# Changing a minibinder against LD40224p

Target, LD40224p: MPVVNVSAAEEYQKYINADKTTVALFAAEWAEQCGQVKDALEELAKITGEKLQFISLNAEQFPEISMKHQIEAVPTVIFFAKGSAVDRVDGVDIAAISAKSKKLAENASSAAATGQTLEERLKALINTAPLMIFMKGDRNGPRCGFSKQLIGIVNETNLPYETFDILGDEEVRQGLKTYSDWPTYPQVYVKGELIGGLDIIKELLANNELESTLKG

Starting binder: DDDARTRETLAMLRRWLELGRENMGGKNSTKLLTRMADRKLAELSRFFKEKGIKNEALLNEFVQIKKEYKQYRKALKKKKKEMAKEEEKNQ

In silico complex, binder last:
């Protein structure tokens, strides 16, 4: 799979929280050596096939993400496994990037992914964005009436948000009910705290409290 | 057009300045952000010198943000010295 140029913070969060190990390049157009690293990642993507996901982020477009990861110079490559940074290479060190990528690809079939507990994964997913919604389907194609109504209401606020399609992950679907002690979907989280489902969101809208509550 | 790109660059610089101020002395490094800002300010300075000044409001905004970044870098340098002294005491 080729290196994906990330265009939104939501897209970045989906990649780093996926089961597949993600190799993320932080780059900038003014740093010539980033091109060498990106070319190396394109070759590694061919070698590792579907075992790794390669992404590239423009540091000028994503300063908050870069600061969160203590990026002090570009290029920097960070390796993510299920939401956690598990390794990194600062600067232009193609040999190190290649060796670490191949090792992680090799380990992908050895169940190295079992190092993160379900609870840790759920907490990471809840904190994917300040406004995070677990629903049936996605924002472009909700798969149930409750999820459709909720997304319609939230879209009217023009607030940024991320979604997780629980129909695509039965472990998350069942685990989150227990983790949050809330048995139904959709579920809306603000800054890691459960606000509620559709009925709570409707109540907040009726009381003119929705936007302030979703902002946190 | 040149004015649109200038406005976008100035907006980006203001966003970066706010982030730098919020993170000064915190856990997150501001080093890359500051370097990107310095580079972008230099680019705008060259742009205004080479192309001439056609929009007084944009030039005034650029002058103001340069001043704010100068103050920010001075504060950042002072903060780094203070943090180095505290690390020495905590050995």
């Amino acid at each position: 799979m080729p290196v994906v140029n990330v265009s939104a913070a939501e897209e970045y969060q989906k990649y780093i929280n996926a089961d597949k190990t993600t190799v993320a390049l932080f780059a900038a157009e003014w740093a010539e050596q980033c091109g060498q690293v990106k070319d190396a990642l394109e070759e590694l993507a061919k070698i590792t096939g579907e075992k790794l996901q390669f992404i590239s982020l423009n540091a000028e477009q994503f300063p908050e993400i870069s600061m969160k990861h203590q990026i002090e110079a570009v290029p920097t490559v960070i390796f993510f496994a299920k939401g956690s940074a598990v390794d990194r290479v600062d600067g232009v060190d193609i040999a190190a990037i290649s060796a670490k990528s191949k090792k992680l690809a090799e380990n992908a079939s050895s169940a190295a992914a079992t190092g993160q507990t379900l609870e840790e994964r759920l907490k990471a997913l809840i904190n994917t964005a300040p406004l995070m919604i677990f629903m049936k389907g996605d924002r472009n194609g909700p798969r149930c009436g409750f999820s459709k109504q909720l997304i319609g209401i939230v879209n009217e606020t023009n607030l940024p948000y991320e979604t997780f399609d629980i129909l695509g992950d039965e472990e998350v679907r069942q685990g989150l009910k227990t983790y949050s002690d809330w048995p139904t979907y959709p579920q809306v989280y603000v800054k890691g705290e459960l606000i509620g489902g559709l009925d709570i969101i409707k109540e907040l809208l009726a009381n003119n409290e929705l936007e302030s509550t979703l902002k946190g | 057009d040149d004015d649109a790109r200038t406005r976008e660059t100035l907006a980006m610089l203001r966003r970066w300045l706010e982030l730098g101020r919020e993170n000064m002395g915190g856990k997150n490094s501001t080093k890359l952000l500051t370097r990107m800002a310095d580079r972008k300010l230099a680019e705008l300075s060259r742009f205004f010198k080479e192309k001439g000044i056609k929009n007084e409001a944009l030039l005034n905004e650029f002058v103001q943000i340069k001043k704010e970044y100068k103050q920010y870098r001075k504060a950042l340098k002072k903060k780094k010295k203070e943090m180095a002294k505290e690390e020495e005491k905590n050995q």

All structures and effects here are computed rather than measured, with each outcome reflecting how a model rates the predicted interface.

## W16F

In the binder's first helix, W16 rests against target E60 and P63. What happens when it becomes phenylalanine?

Prediction: The mutant ranks better than the starting design and becomes the baseline. F16 touches the same two residues, so the contacts alone don't explain the gain. A smaller ring may simply sit more comfortably against the proline.

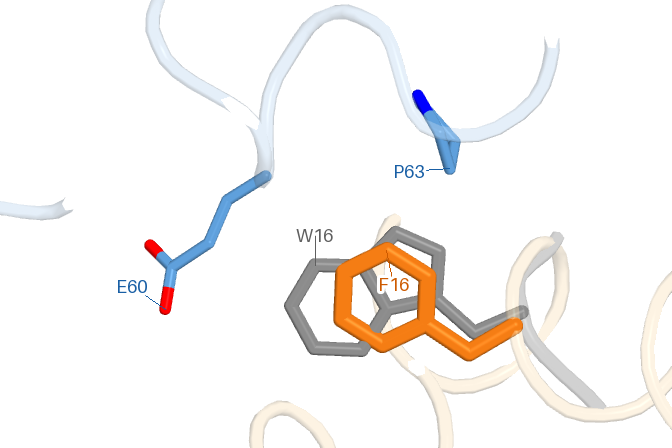
W16F beside target E60 and P63, with the old binder laid onto the new pose, the old side chain gray, the new one orange and target residues blue. In every panel, a dashed line is a polar contact in that particular model; only those that persist from model to model count as bonds in the text.

## R35P

Binder R35, in the second helix, lies against target W30. How does proline fare here?

Prediction: It scores far below the baseline and is dropped. The model finds no reliable placement for the binder. Proline lacks the backbone NH that helical hydrogen bonding needs, so it probably distorts this helix.

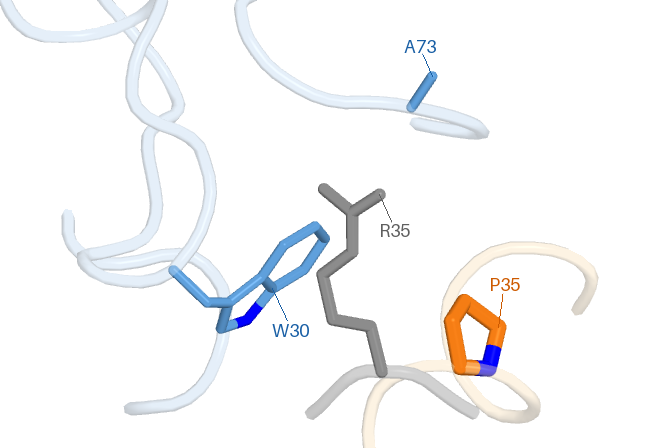
R35P, shown with target W30 and A73.

## L32H

L32, in the binder's second helix, nestles among target W30, I71, E72 and V74. What does histidine do in its place?

Prediction: Predicted binding is greatly reduced, and L32 stays. No trustworthy pose emerges. A likely cause is that histidine brings polar nitrogens into a largely nonpolar patch, where they would give up water for little return.

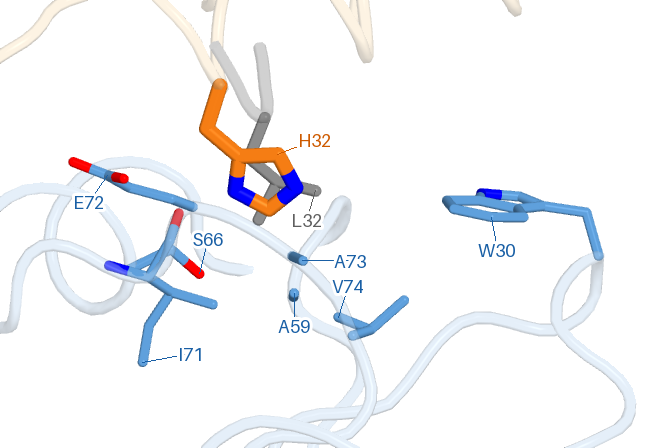
L32H among target W30, A59, S66 and I71 through V74.

## R39H

Farther along that helix, binder R39 leans on target W30. How does a change to histidine compare?

Prediction: This mutant ranks higher, and R39H joins W16F in the baseline. H39 still meets W30, while binder L32 loses its contact with that residue. A compact ring may suit the tryptophan better than a long, charged side chain does.

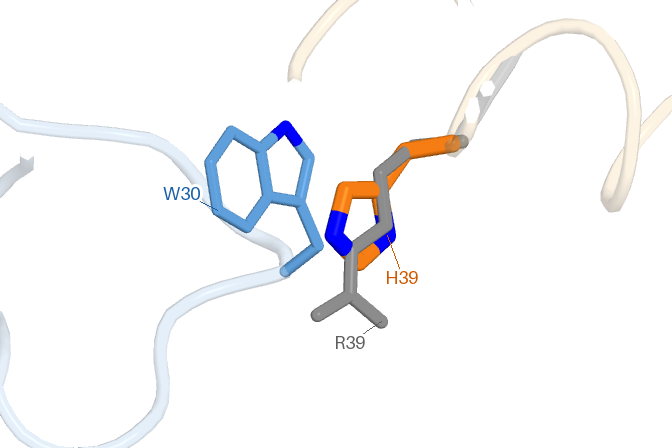
R39H next to target W30.

## E87A

E87, in the binder's third helix, has no lasting contact with the target. Does trimming it to alanine matter?

Prediction: The ranking is about the same, and the change is not kept. A87 makes no consistent contact either, which suggests that this position contributes little to the interface.

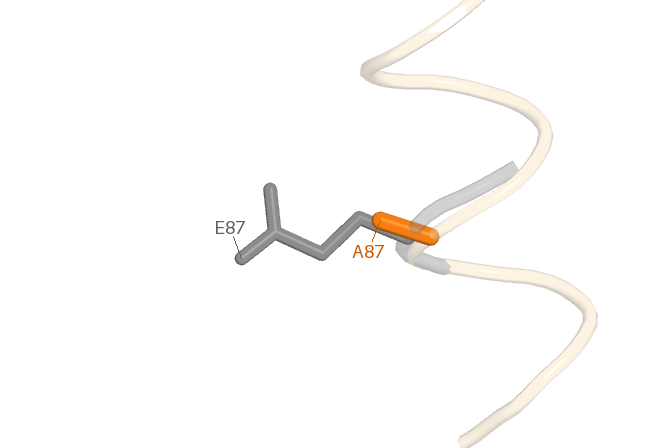
E87A, with the old binder laid onto the new pose and no target residue near enough to draw.

## K85A

Binder K85, also in the third helix, has no regular partner on the target. What follows from replacing it with alanine?

Prediction: The mutant scores roughly level with the baseline, so K85 remains. Alanine likewise finds no partner, and the lost charge is probably too distant to matter.

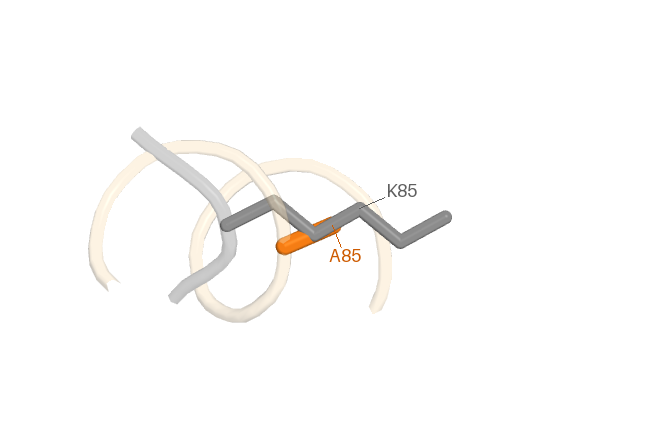
K85A, with no target residue within drawing range.

## L32F

In the current baseline, binder L32 touches target I71, E72, A73 and V74. What is the effect of phenylalanine?

Prediction: It ranks worse, and leucine is retained. F32 keeps those neighbors and also reaches target W30 and A59. Elsewhere, however, binder R15 leaves target P63, and both N28 and the backbone of S29 in the binder lose hydrogen bonds to target Q70. The larger ring may wedge the surfaces apart, gaining local contact at the expense of the overall fit.

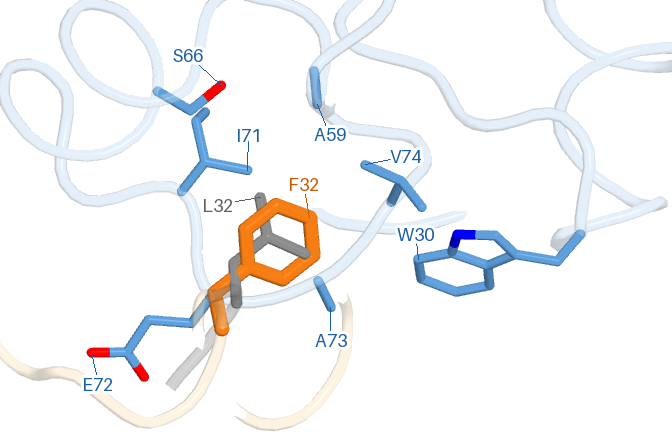
L32F surrounded by target W30, A59, S66 and I71 through V74.

## F16L

Binder F16 sits against target E60 and P63. How does the design respond to leucine there?

Prediction: It ranks far lower, so F16 is kept. L16 touches P63 but no longer reaches E60. Both tryptophan and phenylalanine span the pair, suggesting that this spot favors a broad aromatic face and that being hydrophobic is not enough.

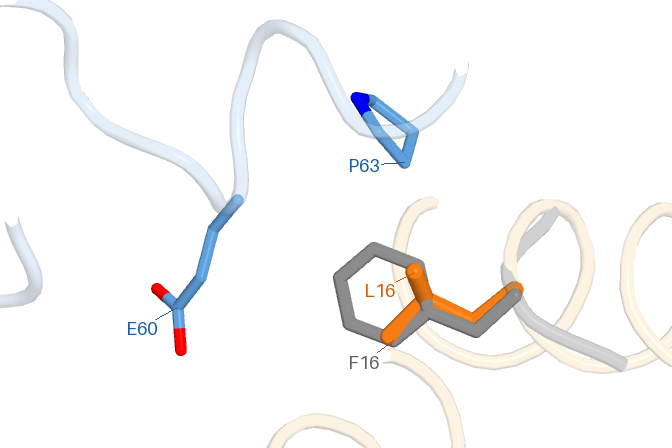
F16L beside target E60 and P63.

## K27N

K27, in the loop between the binder's first two helices, only grazes target Q70. What does asparagine do here?

Prediction: Predicted binding is essentially unchanged, and the baseline keeps K27. N27 brushes Q70 just as lightly, so neither the length nor the charge of lysine seems important.

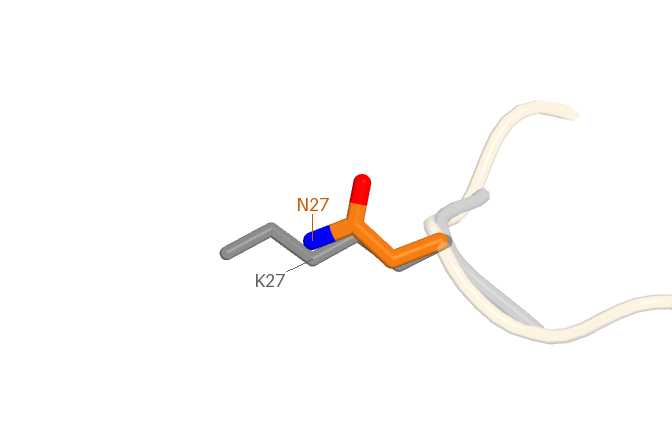
K27N, with no target residue close enough to show.

## N23Y

N23, in the binder's first helix, contacts target M67. Where does a tyrosine mutant rank?

Prediction: It scores above the baseline, and N23Y is carried forward with W16F and R39H. Y23 still lies against M67, and its ring probably offers methionine a better surface than a small polar amide does. The binder's loop also adjusts. N28 trades its packing against M67 for a hydrogen bond to that residue's backbone and settles against target Q70, while binder S29 loses hydrogen bonds to target Q70 and E72.

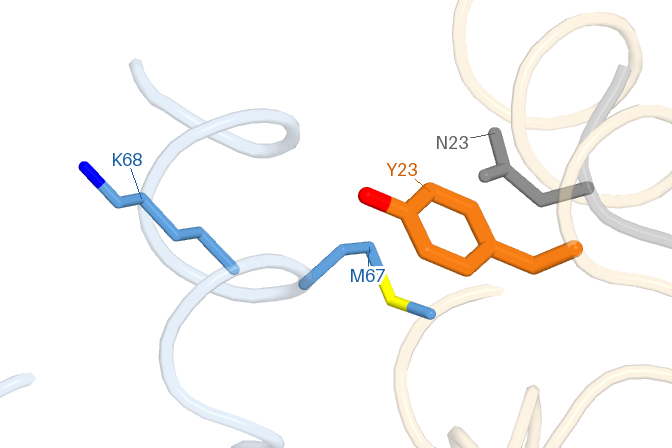
N23Y with target M67 and K68.

## L19H

Binder L19, in the first helix, covers target P63 and E64. What comes of swapping it for histidine?

Prediction: The mutant ranks far worse and is discarded. The binder cannot be placed with confidence. Leucine likely matches the proline ring and the carbon stem of the glutamate in a way that a rigid, polar ring cannot.

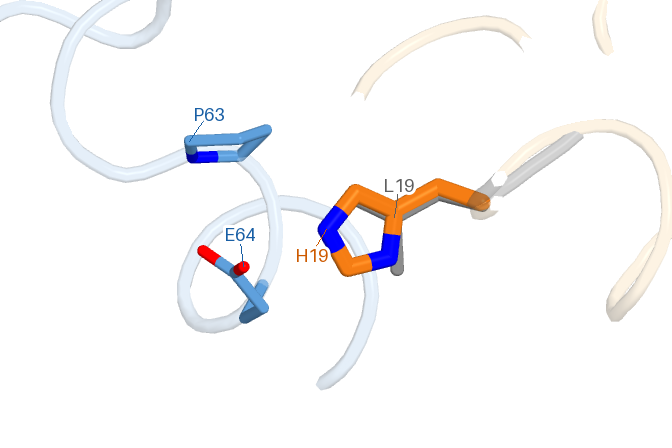
L19H near target P63 and E64, with the mutant laid onto the earlier design's pose.

## M36I

M36 extends from the binder's second helix to target A59 and E60. How does isoleucine compare?

Prediction: Predicted binding is sharply reduced, and M36 stays. I36 keeps both contacts and adds target W30, but the binder shifts position. Binder M12, L19 and K31 gain contacts with target E60, M67 and E72, respectively. Meanwhile, binder N28 loses its hydrogen bond to the M67 backbone, and binder R35 and K40 stop packing against W30 and E60. Isoleucine branches close to the backbone and may not fit where flexible methionine does, forcing a poorer arrangement.

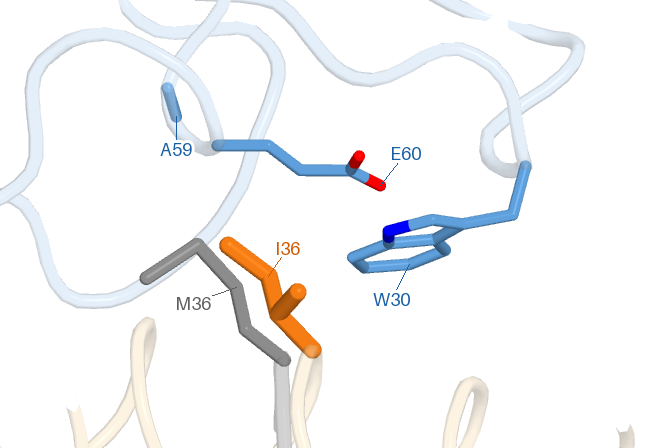
M36I with target W30, A59 and E60, the old binder laid onto the new pose.

## R35F

Binder R35 runs alongside target W30. What if it becomes phenylalanine?

Prediction: The mutant scores below the baseline, which keeps arginine. F35 also touches W30, so the contact pattern leaves the drop unexplained. Phenylalanine is compatible with a helix, unlike proline, but may lack a useful flexibility or charge that arginine supplies.

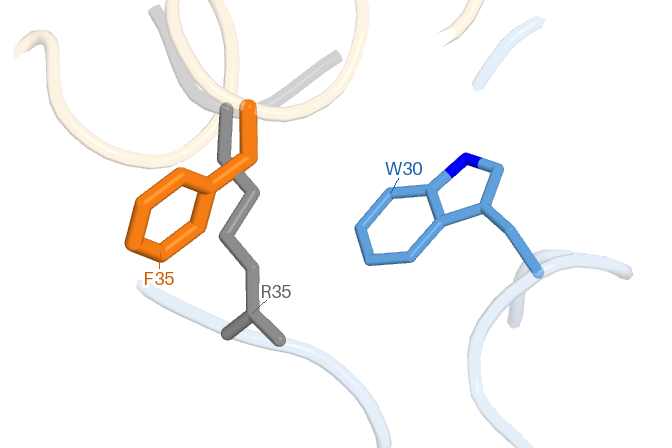
R35F next to target W30.

## N28G

N28, in the binder's loop, hydrogen bonds to the backbone of target M67 and to target Q70, which it also rests against. What happens with glycine?

Prediction: It ranks about level with the baseline and is not adopted. G28 holds no stable contact, the binder moves, and a backbone-to-backbone hydrogen bond appears between binder L32 and target E72. That bond may offset the ones lost.

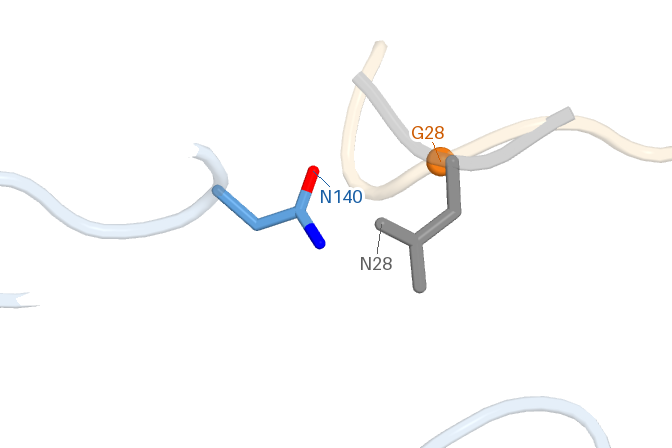
N28G with target N140, the old binder laid onto the new pose.

## L32K

Binder L32 now sits against target I71, E72 and A73. How does lysine fare beside these residues?

Prediction: It ranks far below the baseline, and leucine stays. The model gives no dependable pose. Although E72 is acidic, the cost of burying a charge among its nonpolar neighbors probably outweighs any attraction, in keeping with the histidine result at this position.

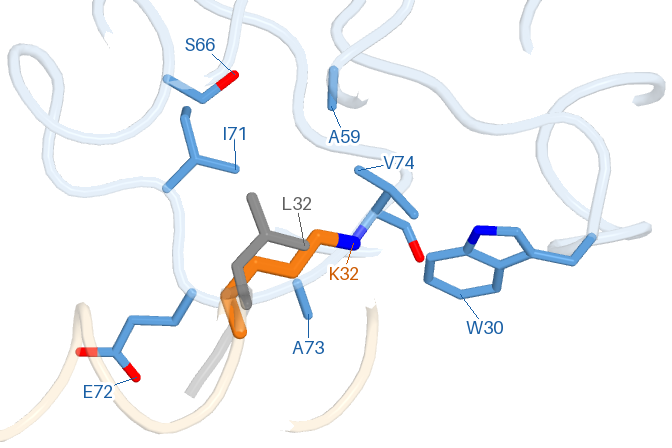
L32K among target W30, A59, S66 and I71 through V74, with the mutant laid onto the earlier design's pose.

## L33P

L33, in the binder's second helix, touches target M67. What does a change to proline bring?

Prediction: The mutant scores far lower and is set aside. Its position on the target is uncertain. As with R35P, proline probably disturbs the helix, though the loss of leucine's contact with M67 could also contribute.

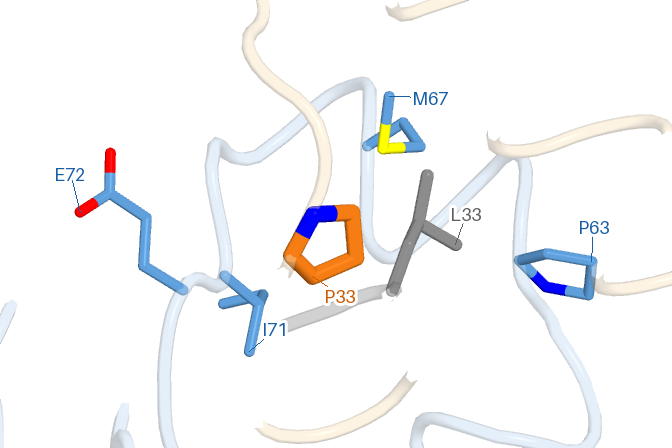
L33P with target P63, M67, I71 and E72.

## W16F, R39H and N23Y together

The best design carries these three changes. It ranks far better than the starting binder, and its interface is predicted with confidence.

Final binder: DDDARTRETLAMLRRFLELGREYMGGKNSTKLLTRMADHKLAELSRFFKEKGIKNEALLNEFVQIKKEYKQYRKALKKKKKEMAKEEEKNQ

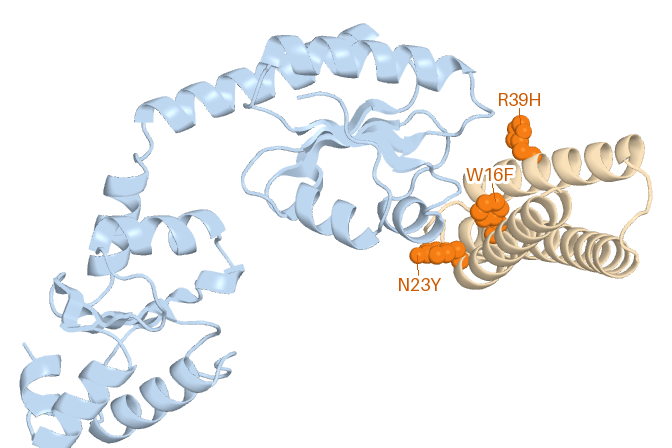
The whole final complex, with the target pale blue, the binder pale orange and the side chains changed by W16F, N23Y and R39H as orange spheres.

## What does this target want from a binder?

The predictions favor two intact helices with closely fitted side chains. On the binder's first helix, they favor an aromatic ring at 16 against target E60 and P63, with phenylalanine ahead of tryptophan. Nonpolar L19 covers target P63 and E64, and aromatic Y23 meets target M67.

On the second helix, they favor a medium-sized hydrophobic residue, L32, against target I71, E72 and A73, and unbranched M36 against target A59 and E60. Binder L33 adds contact with target M67, while flexible R35 and compact H39 meet target W30. Modelled salt bridges join binder R15 to target E64 and binder K40 to target E60, though no mutant tests them directly.

The predictions disfavor proline in the second helix, polar or charged replacements for binder L19 or L32, phenylalanine at 32 or 35, leucine at 16 and isoleucine at 36. The changes tried at binder positions 27, 28, 85 and 87 make little difference. A side chain that touches more of the target can still rank lower, so the predictions favor fit across the whole interface over extra contact at one spot.